Designing an antibody against Alsin

The starting design is an antibody Fv, a pair of heavy and light variable domains, modelled against a mostly helical surface of human Alsin (ALS2).

Target sequence: GYIASLHELATTERRFYSKLSDIKSQILRPLLSLENLGTTTTVQLLQEVASRFSKLCYLIGQHGASLSSFLHGVKEARSLVILKHSSLFLDSYTEYCTSITNFLVMGGFQLLAKPAIDFLNKNQELLQDLSEVNDENTQLMEILNTLFFLPIRRLHNYAKVLLKLATCFEVASPEYQKLQDSSSCYECLALHLGRK

Starting design: VH: EVQLVESGAEVKKPGSSVKVSCKASGGTFSDYAISWVRQAPGQGPEWMGGIIPIFDTANYAPKFQGRVTITADDFAGTVYMELSSLRSEDTAMYYCARESYWGDYFDYWGKGTTVTVSS VL: QSVLTQPPSVSAAPGQKVTISCSGSSSNIGDNYVSWYQQLPGTAPKLLIYDNNKRPSGIPDRFSGSKSGTSATLGITGLQTGDEANYYCGTWDSSLSAGYVFGGGTKLTVL

Predicted complex (target, then binder):
């Protein structure tokens, strides 16, 4: 029902935030603290990835923290931030995915200087755990790609949960229509970004 | 690019309250933490508290808890700070500042507005 | 004490180098990233250094930062008369009932 679907959203959002927060704190911030990461262009592209990743991480963390009000019945479903400010979330995902795509097209992690590559190799077990890649023979670059494209999977999950919430309202209701429309927007974006 | 603009200078009597506003030009700031920082003449800055407008979540420094209220109007794109029970020691320059998503620092500051408390 | 301690003033001639220290505790500088702000006379503070040692776009490389233990240092080389300002360190304090804390400031005079 309604409470079960909200609980699912809250639980999975907290879990996803924890994963992104770990990627930021254990990989991105230490990596960018290294001297001589690479060429000026490569460093600028990676800094843009980190900036957009950090905004996404921040929004997801705050969204997860805000959901207790909805679980306790204090706020209505239409006040959910992923509905009320959906364009902010959709734009933030798009900006992030554009940044990682631009970085990878220009050569990506392979163009980093040796200290950066050494840092990534040293942390390969952590990267594999965070990416949830099961095959221990997976190459470092594939692990990194899987890890930094995890946000696309989350968009599909938002679409699913919003649709589950919609089924808790009458089809003719304004609540049903808003939830269904938002679910479609998140799914459409997920499909669009996935084809890149 | 992003510029933060505080409301105009205020002169107030002791015991009254003041409400100052902050608005961004050139971008949205409803999804950023917006803080209020004051600076008394000849002193360093002092963080008062902040708010994230779209999440309606305000935090306050312990020194100001109970006297300061920080609110936001996300439709108007404006953050407000109200300081009550004014004393002469509250005479200061008041800045709004935007916290970066990346870390724990303020990347954009308003020009500040003066609040003068005198009898 | 959660207050960050800075020397009240430093001075040097144009072209010279200065360092400005900032002392804190494990709950602030020790556990958190340090930023530095420049405040020119009659203006608002401006971000100068973030993440202990990183410069935002537009800040020249003669400004540098470092952190060791519970202390942080701002370095300025090739001093110019336009660098005459107050400099503040800042960081989050993780202790109960704290928040963002600034140093008391260091006035740099260029002679």
């Amino acid at each position: 029902g309604y409470i079960a679907s909200l609980h699912e959203l809250a639980t999975t959002e907290r879990r996803f935030y924890s994963k992104l927060s770990d990627i930021k704190s254990q990989i991105l911030r230490p990596l960018l603290s290294l001297e001589n990461l690479g060429t000026t262009t490569t460093v600028q592209l990676l800094q843009e990835v980190a900036s957009r990743f950090s905004k996404l991480c921040y929004l997801i963390g705050q969204h997860g923290a805000s959901l207790s009000s909805f679980l306790h019945g204090v706020k209505e479903a239409r006040s959910l931030v992923i509905l009320k400010h959906s364009s902010l979330f959709l734009d933030s995902y798009t900006e992030y995915c554009t940044s990682i795509t631009n970085f990878l097209v220009m050569g990506g992690f392979q163009l980093l200087a040796k200290p950066a590559i050494d840092f990534l190799n040293k942390n390969q077990e952590l990267l594999q755990d965070l990416s949830e890649v099961n095959d221990e023979n997976t190459q470092l670059m594939e692990i990194l790609n899987t890890l930094f494209f995890l946000p696309i999977r989350r968009l599909h999950n938002y679409a699913k949960v919003l649709l589950k919430l919609a089924t808790c309202f009458e089809v003719a209701s304004p609540e049903y229509q808003k939830l269904q429309d938002s679910s479609s927007c998140y799914e459409c974006l997920a499909l669009h970004l996935g084809r890149k | 690019e992003v510029q933060l603009v505080e409301s105009g200078a205020e002169v107030k009597k002791p015991g009254s309250s003041v409400k100052v506003s902050c608005k961004a030009s050139g971008g949205t700031f409803s999804d950023y933490a917006i803080s209020w920082v004051r600076q008394a003449p000849g002193q360093g800055p002092e963080w008062m508290g902040g708010i994230i407008p779209i999440f309606d979540t305000a935090n306050y420094a312990p020194k100001f808890q109970g006297r300061v209220t920080i609110t936001a109007d996300d439709f108007a794109g404006t953050v407000y700070m109200e300081l009550s029970s004014l004393r002469s020691e509250d005479t200061a320059m008041y800045y709004c500042a935007r916290e970066s998503y990346w870390g724990d620092y303020f990347d954009y500051w308003g020009k500040g507005t003066t609040v003068t408390v005198s009898s | 004490q959660s207050v960050l301690t800075q020397p009240p003033s430093v001075s040097a001639a144009p072209g010279q180098k200065v360092t400005i220290s900032c002392s804190g505790s494990s709950s602030n500088i020790g556990d958190n990233y340090v930023s530095w702000y420049q405040q020119l006379p009659g203006t608002a503070p401006k971000l100068l250094i973030y993440d202990n040692n990183k410069r935002p776009s537009g800040i020249p490389d003669r400004f540098s930062g470092s952190k060791s233990g519970t202390s942080a240092t701002l370095g300025i080389t090739g001093l110019q008369t336009g660098d005459e300002a107050n400099y503040y360190c800042g960081t989050w304090d993780s202790s109960l009932s704290a928040g963002y804390v600034f140093g008391g400031g260091t006035k740099l005079t260029v002679l």

Residues are numbered sequentially along each chain, not by an antibody scheme. Antibody residues are marked heavy or light, and all others belong to the target. The structures and binding outcomes here are computational estimates, and none has been measured.

Heavy Tyr101 and heavy Trp102, in CDR-H3, lie against target helices around Lys24 and Ser54. Heavy Ile52, Ile54 and Phe55, in CDR-H2, cover a patch that includes target Tyr58, Gln62, Val81 and His85. Salt bridges join heavy Asp31 to target Lys55, heavy Asp74 to target Lys84, and light Asp51 to target Arg29. Each candidate is built on the working design, meaning the best so far.

Candidate 1. Problem: Heavy Asn59, in CDR-H2, has no lasting contact with the target. What does heavy Asn59Glu do? Solution: Predicted binding is about the same, so the starting design stays. The glutamate also makes no regular contact, which may explain why its charge matters little here.

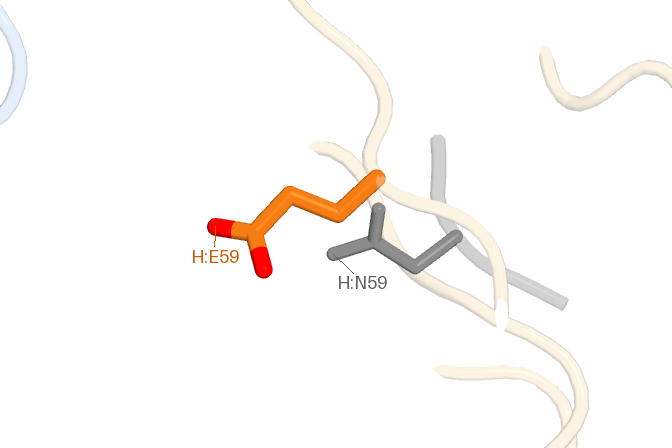
Heavy Asn59Glu, with the old side chain gray and the new one orange; target residues, blue in these close-ups, are too distant to appear here. Here and below, any dashes link polar atoms that lie close in one sampled model; the text goes by what most predictions agree on, which may be fewer bonds.

Candidate 2. Problem: Heavy Gly50, also in CDR-H2, likewise does not engage the target. How does heavy Gly50Arg/Asn59Lys fare? Solution: The pair is predicted to be harmless but brings no gain, and is not kept. Heavy Arg50 only grazes target Tyr58 and Gln62, while heavy Asp74 loses its salt bridge to target Lys84.

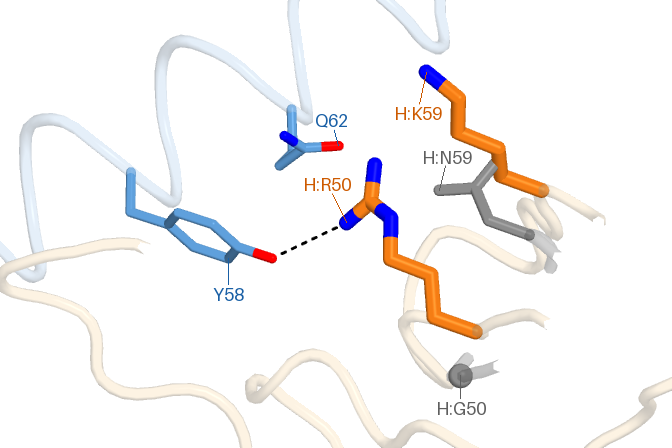
Heavy Gly50Arg/Asn59Lys beside target Tyr58 and Gln62.

Candidate 3. Problem: What about heavy Gly50Tyr/Asn59Glu, at the same two noncontacting positions? Solution: Predicted binding again holds level, and the starting design remains. Neither new side chain settles against the target. The bridge from heavy Asp74 to target Lys84 disappears again, suggesting that it is dispensable in this setting.

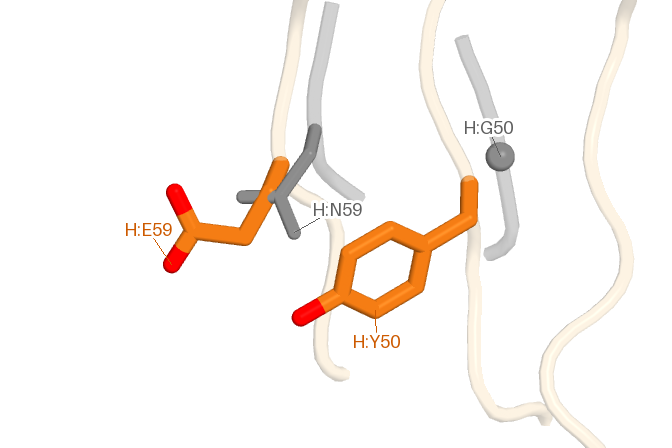
Heavy Gly50Tyr/Asn59Glu, with no target residue near enough to draw.

Candidate 4. Problem: Heavy Asn59Arg alone replaces the unengaged asparagine with a long, positive side chain. Does it matter? Solution: Predicted binding is stronger, and this becomes the working design. The arginine finds no consistent partner on the target, so the contacts do not explain the gain.

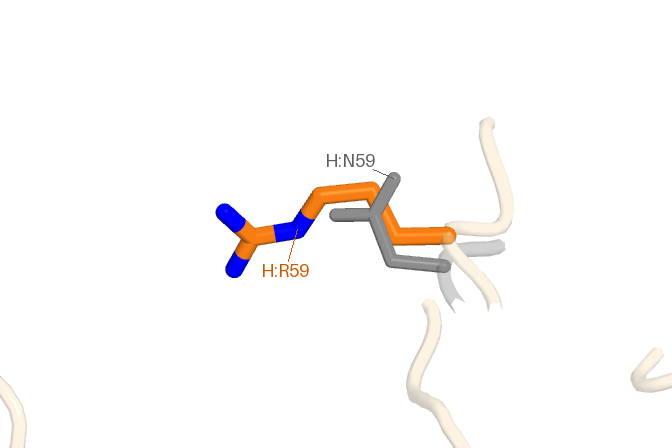
Heavy Asn59Arg, with no target residue within drawing range.

Candidate 5. Problem: Neither heavy Arg59 nor light Ala98, in CDR-L3, holds on to the target. What follows from heavy Arg59Lys/light Ala98Glu? Solution: There is no clear predicted gain or loss, and heavy Arg59 stays. Both new residues remain unengaged. Lysine preserves the positive charge and may stand in for arginine, though it is not tested alone.

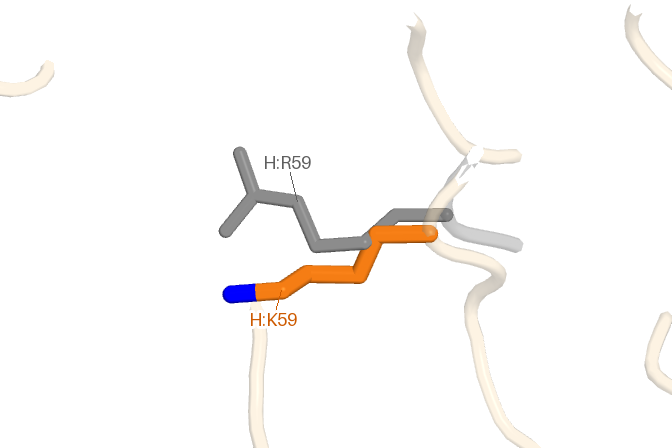
Heavy Arg59Lys, with no target residue close enough to show.

Candidate 6. Problem: Heavy Asp31, in CDR-H1, pairs with target Lys55. Heavy Tyr101 rests against target Ser54, Lys55 and Tyr58, and heavy Trp102 against target Lys24, Leu28, Arg29, Leu32, Ala50 and Ser54. Both aromatic residues also form backbone hydrogen bonds to target Lys24. What happens with heavy Asp31Leu/Tyr101Gln/Trp102Tyr? Solution: The predicted loss is large, and the changes are dropped. No reliable bound arrangement emerges. Leucine cannot form a salt bridge, glutamine lacks a ring, and tyrosine offers less nonpolar surface than tryptophan. Any of these could contribute, but their effects cannot be separated.

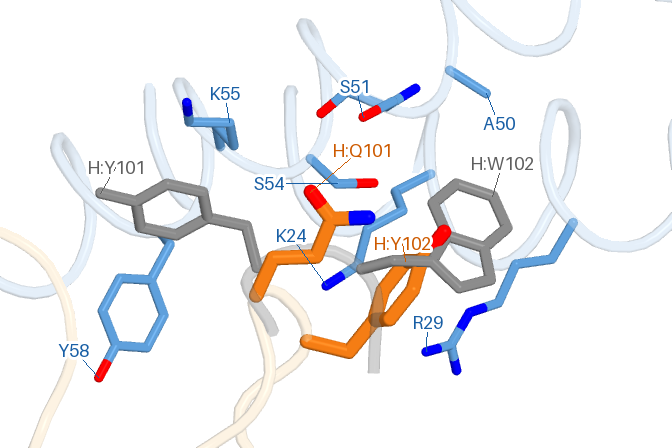
Heavy Tyr101Gln/Trp102Tyr among target Lys24, Arg29, Ala50, Ser54, Lys55 and Tyr58.

Candidate 7. Problem: Light Ser94, in CDR-L3, lacks a regular target partner, as does heavy Arg59. How does heavy Arg59Lys/light Ser94Asp compare? Solution: It is predicted to bind about as tightly, leaving the working design in place. Neither replacement engages the target, and a new contact between heavy Ile54 and target Leu88 brings no evident benefit.

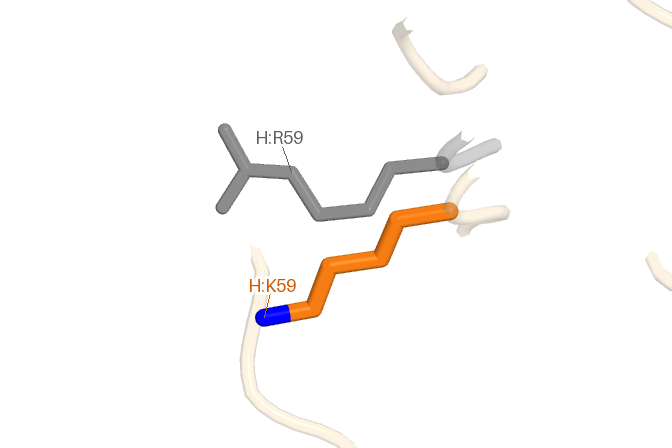
The heavy Arg59Lys site, with no target residue near enough to appear.

Candidate 8. Problem: Light Lys54, in CDR-L2, hydrogen-bonds to the backbone of target Leu32 and leans on Ser33. Heavy Ser30, in CDR-H1, and heavy Arg59 have no stable contacts. What does heavy Ser30Arg/heavy Arg59Tyr/light Lys54Arg do? Solution: Predicted binding is far weaker, so the candidate is set aside. Its placement on the target is too uncertain to read contacts from. Removing heavy Arg59, earlier predicted to be helpful, is one possible cause.

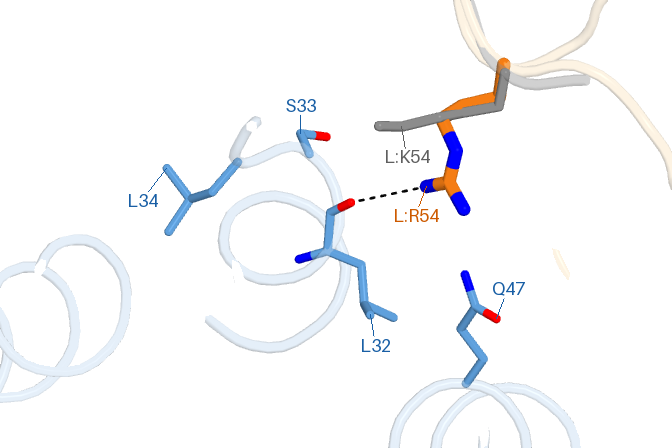
Light Lys54Arg near target Leu32, Ser33, Leu34 and Gln47.

Candidate 9. Problem: Light Lys54 still meets target Leu32 and Ser33, while light Asp31, in CDR-L1, has no persistent partner. What comes of light Asp31Asn/Lys54Arg? Solution: The pair is predicted to be helpful and enters the working design. Light Asn31 stays unengaged, and light Arg54 lies against target Leu32 without the earlier hydrogen bond. These contacts do not account for the gain, but the arginine alone now seems unlikely to explain candidate 8.

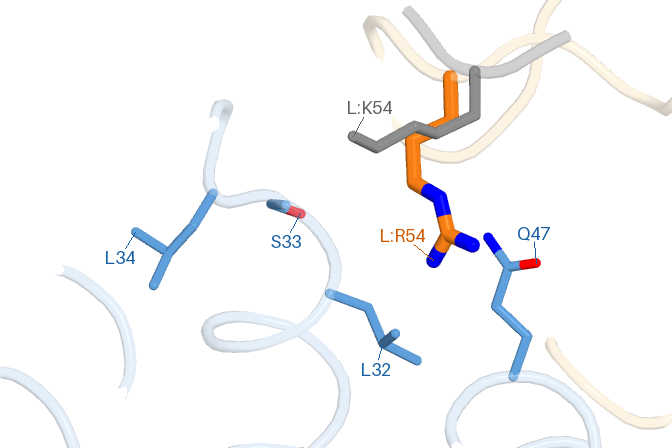
Light Lys54Arg with target Leu32, Ser33, Leu34 and Gln47 around it.

Candidate 10. Problem: Heavy Asp31 bridges to target Lys55 and touches Leu88, whereas light Asn53, in CDR-L2, makes no sustained contact. What is the effect of heavy Asp31Glu/light Asn53Lys? Solution: This candidate is predicted to bind more weakly and is not kept. Heavy Glu31 retains both contacts and reaches target Leu59, light Lys53 hydrogen-bonds to the backbone of target Ser33, and heavy Phe55 gains target Leu59 and Ser66. However, heavy Tyr101 loses a backbone hydrogen bond to target Ser54, and heavy Trp102 loses touch with target Leu28. The added contacts may come at the expense of the fit of CDR-H3.

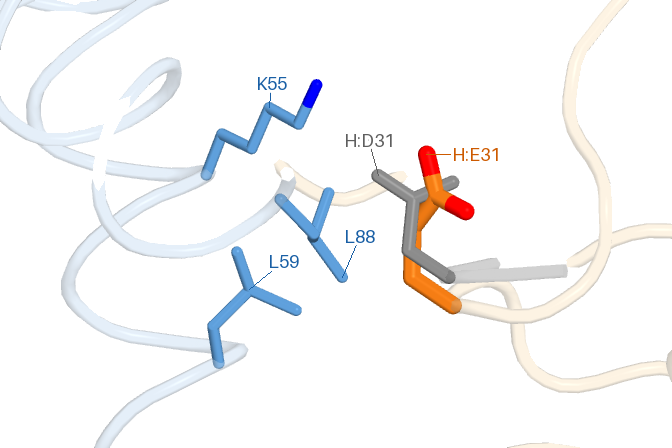
Heavy Asp31Glu beside target Lys55, Leu59 and Leu88.

Candidate 11. Problem: Heavy Asp56, in CDR-H2, just brushes target Lys75, and neither heavy Ser30 nor light Asn31 has a regular partner. How does heavy Ser30Arg/heavy Asp56Gly/light Asn31Asp fare? Solution: There is a predicted gain, and all three changes are carried forward. Heavy Arg30 hydrogen-bonds to target His85 and lies along Leu88, while heavy Gly56 and light Asp31 are unengaged. Heavy Ile54 picks up target Val81 and Leu88, and heavy Asp74 settles against target His85, though heavy Trp102 loses target Ser54. Arginine's long stem and polar tip plausibly suit a leucine next to a histidine, but its share is not isolated, and it does not rescue candidate 8.

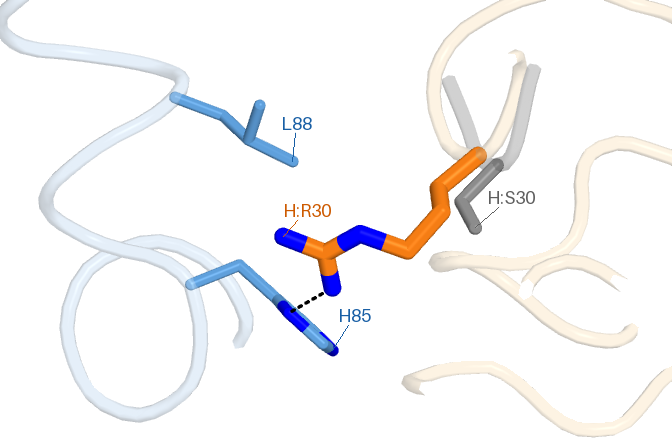
Heavy Ser30Arg beside target His85 and Leu88.

Candidate 12. Problem: Heavy Thr57, in CDR-H2, has no lasting hold on the target. Does removing a methyl group with heavy Thr57Ser make a difference? Solution: Predicted binding is essentially unchanged, so threonine stays. The serine is also unengaged. Contacts appear elsewhere, including heavy Ala33 with target Tyr58 and heavy Phe55 with target Leu59, without a matching gain.

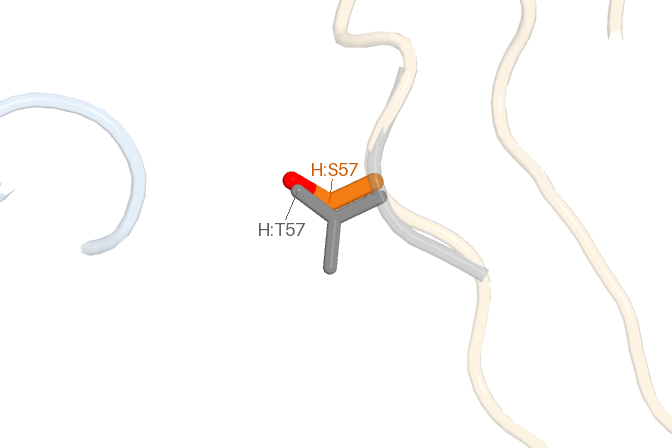
Heavy Thr57Ser, with no target residue close enough to draw.

Candidate 13. Problem: Heavy Arg30 meets target His85 and Leu88, heavy Ile54 covers both of those and target Val81, and heavy Arg59 still has no fixed partner. What does heavy Arg30Ser/Ile54Leu/Arg59Glu do? Solution: The combination is predicted to be very harmful and is discarded. Heavy Ser30 and heavy Glu59 do not engage, and heavy Leu54 misses target Val81. In the framework, heavy Asp74 loses its bridge to target Lys84 and its packing against His85, and heavy Phe75 parts from target Lys84. A loosening of this whole patch is a likely cause, though the charge reversal at heavy position 59 may contribute.

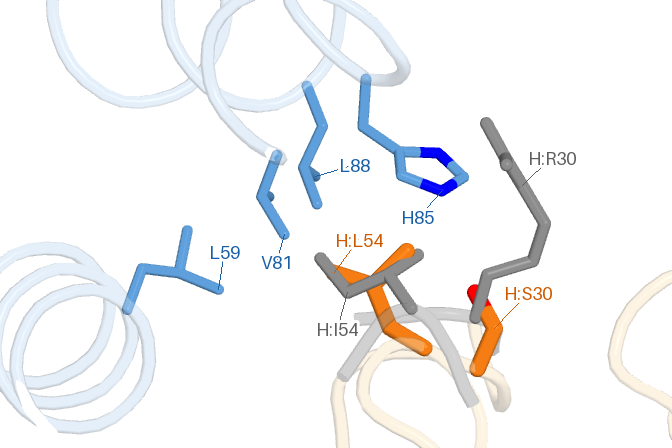
Heavy Arg30Ser/Ile54Leu with target Leu59, Val81, His85 and Leu88.

Candidate 14. Problem: In the working design, light Arg54 hydrogen-bonds to the backbone of target Leu32 and touches Ser33. Heavy Arg30 meets target His85 and Leu88, and heavy Arg59 is unengaged. What follows from heavy Arg30Ser/heavy Arg59Glu/light Arg54Lys? Solution: Predicted binding is much weaker, and the working design stands. Neither new heavy residue holds the target, and light Lys54 only skims target Leu32 and Ser33. Candidate 13 shares both heavy changes, which casts suspicion on that pair without separating its members.

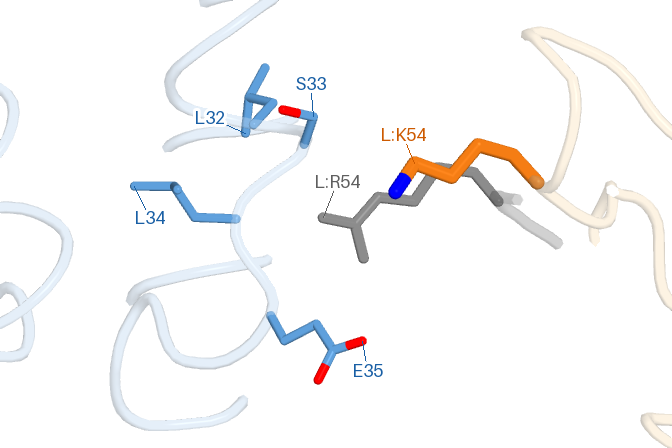
Light Arg54Lys near target Leu32, Ser33, Leu34 and Glu35.

The best design overall is candidate 11, which differs from the start by heavy Ser30Arg/Asp56Gly/Asn59Arg and light Lys54Arg. Its predicted binding is far stronger than that of the starting design, and its interface is modelled with moderate confidence.

Final design: VH: EVQLVESGAEVKKPGSSVKVSCKASGGTFRDYAISWVRQAPGQGPEWMGGIIPIFGTARYAPKFQGRVTITADDFAGTVYMELSSLRSEDTAMYYCARESYWGDYFDYWGKGTTVTVSS VL: QSVLTQPPSVSAAPGQKVTISCSGSSSNIGDNYVSWYQQLPGTAPKLLIYDNNRRPSGIPDRFSGSKSGTSATLGITGLQTGDEANYYCGTWDSSLSAGYVFGGGTKLTVL

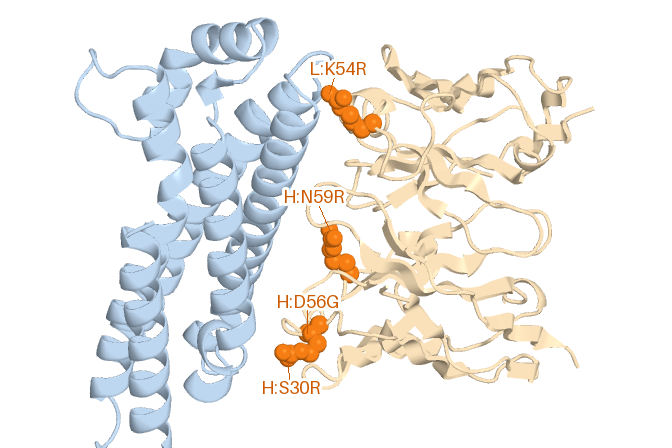
The final complex, with the target pale blue, the antibody pale orange and the side chains that differ from the start as orange spheres.

The predictions favor keeping large aromatics at heavy 101 and 102, against the target helices bearing Lys24 and Tyr58, and hydrophobic residues at heavy 52, 54 and 55, over target Gln62, Val81 and their neighbours. The favored design also keeps aspartates at heavy 31, heavy 74 and light 51, facing target Lys55, Lys84 and Arg29 respectively. Several of these positions are never varied, so their case rests on modelled contacts alone.

Arginine is favored at heavy 30, beside target His85 and Leu88, at light 54, beside target Leu32 and Ser33, and at heavy 59. Only the last has a predicted gain of its own, and no contact explains it. The predictions argue against replacing the CDR-H3 aromatics together with heavy Asp31, against combining heavy Arg30Ser/Arg59Glu, and against assuming that extra contacts make a better design.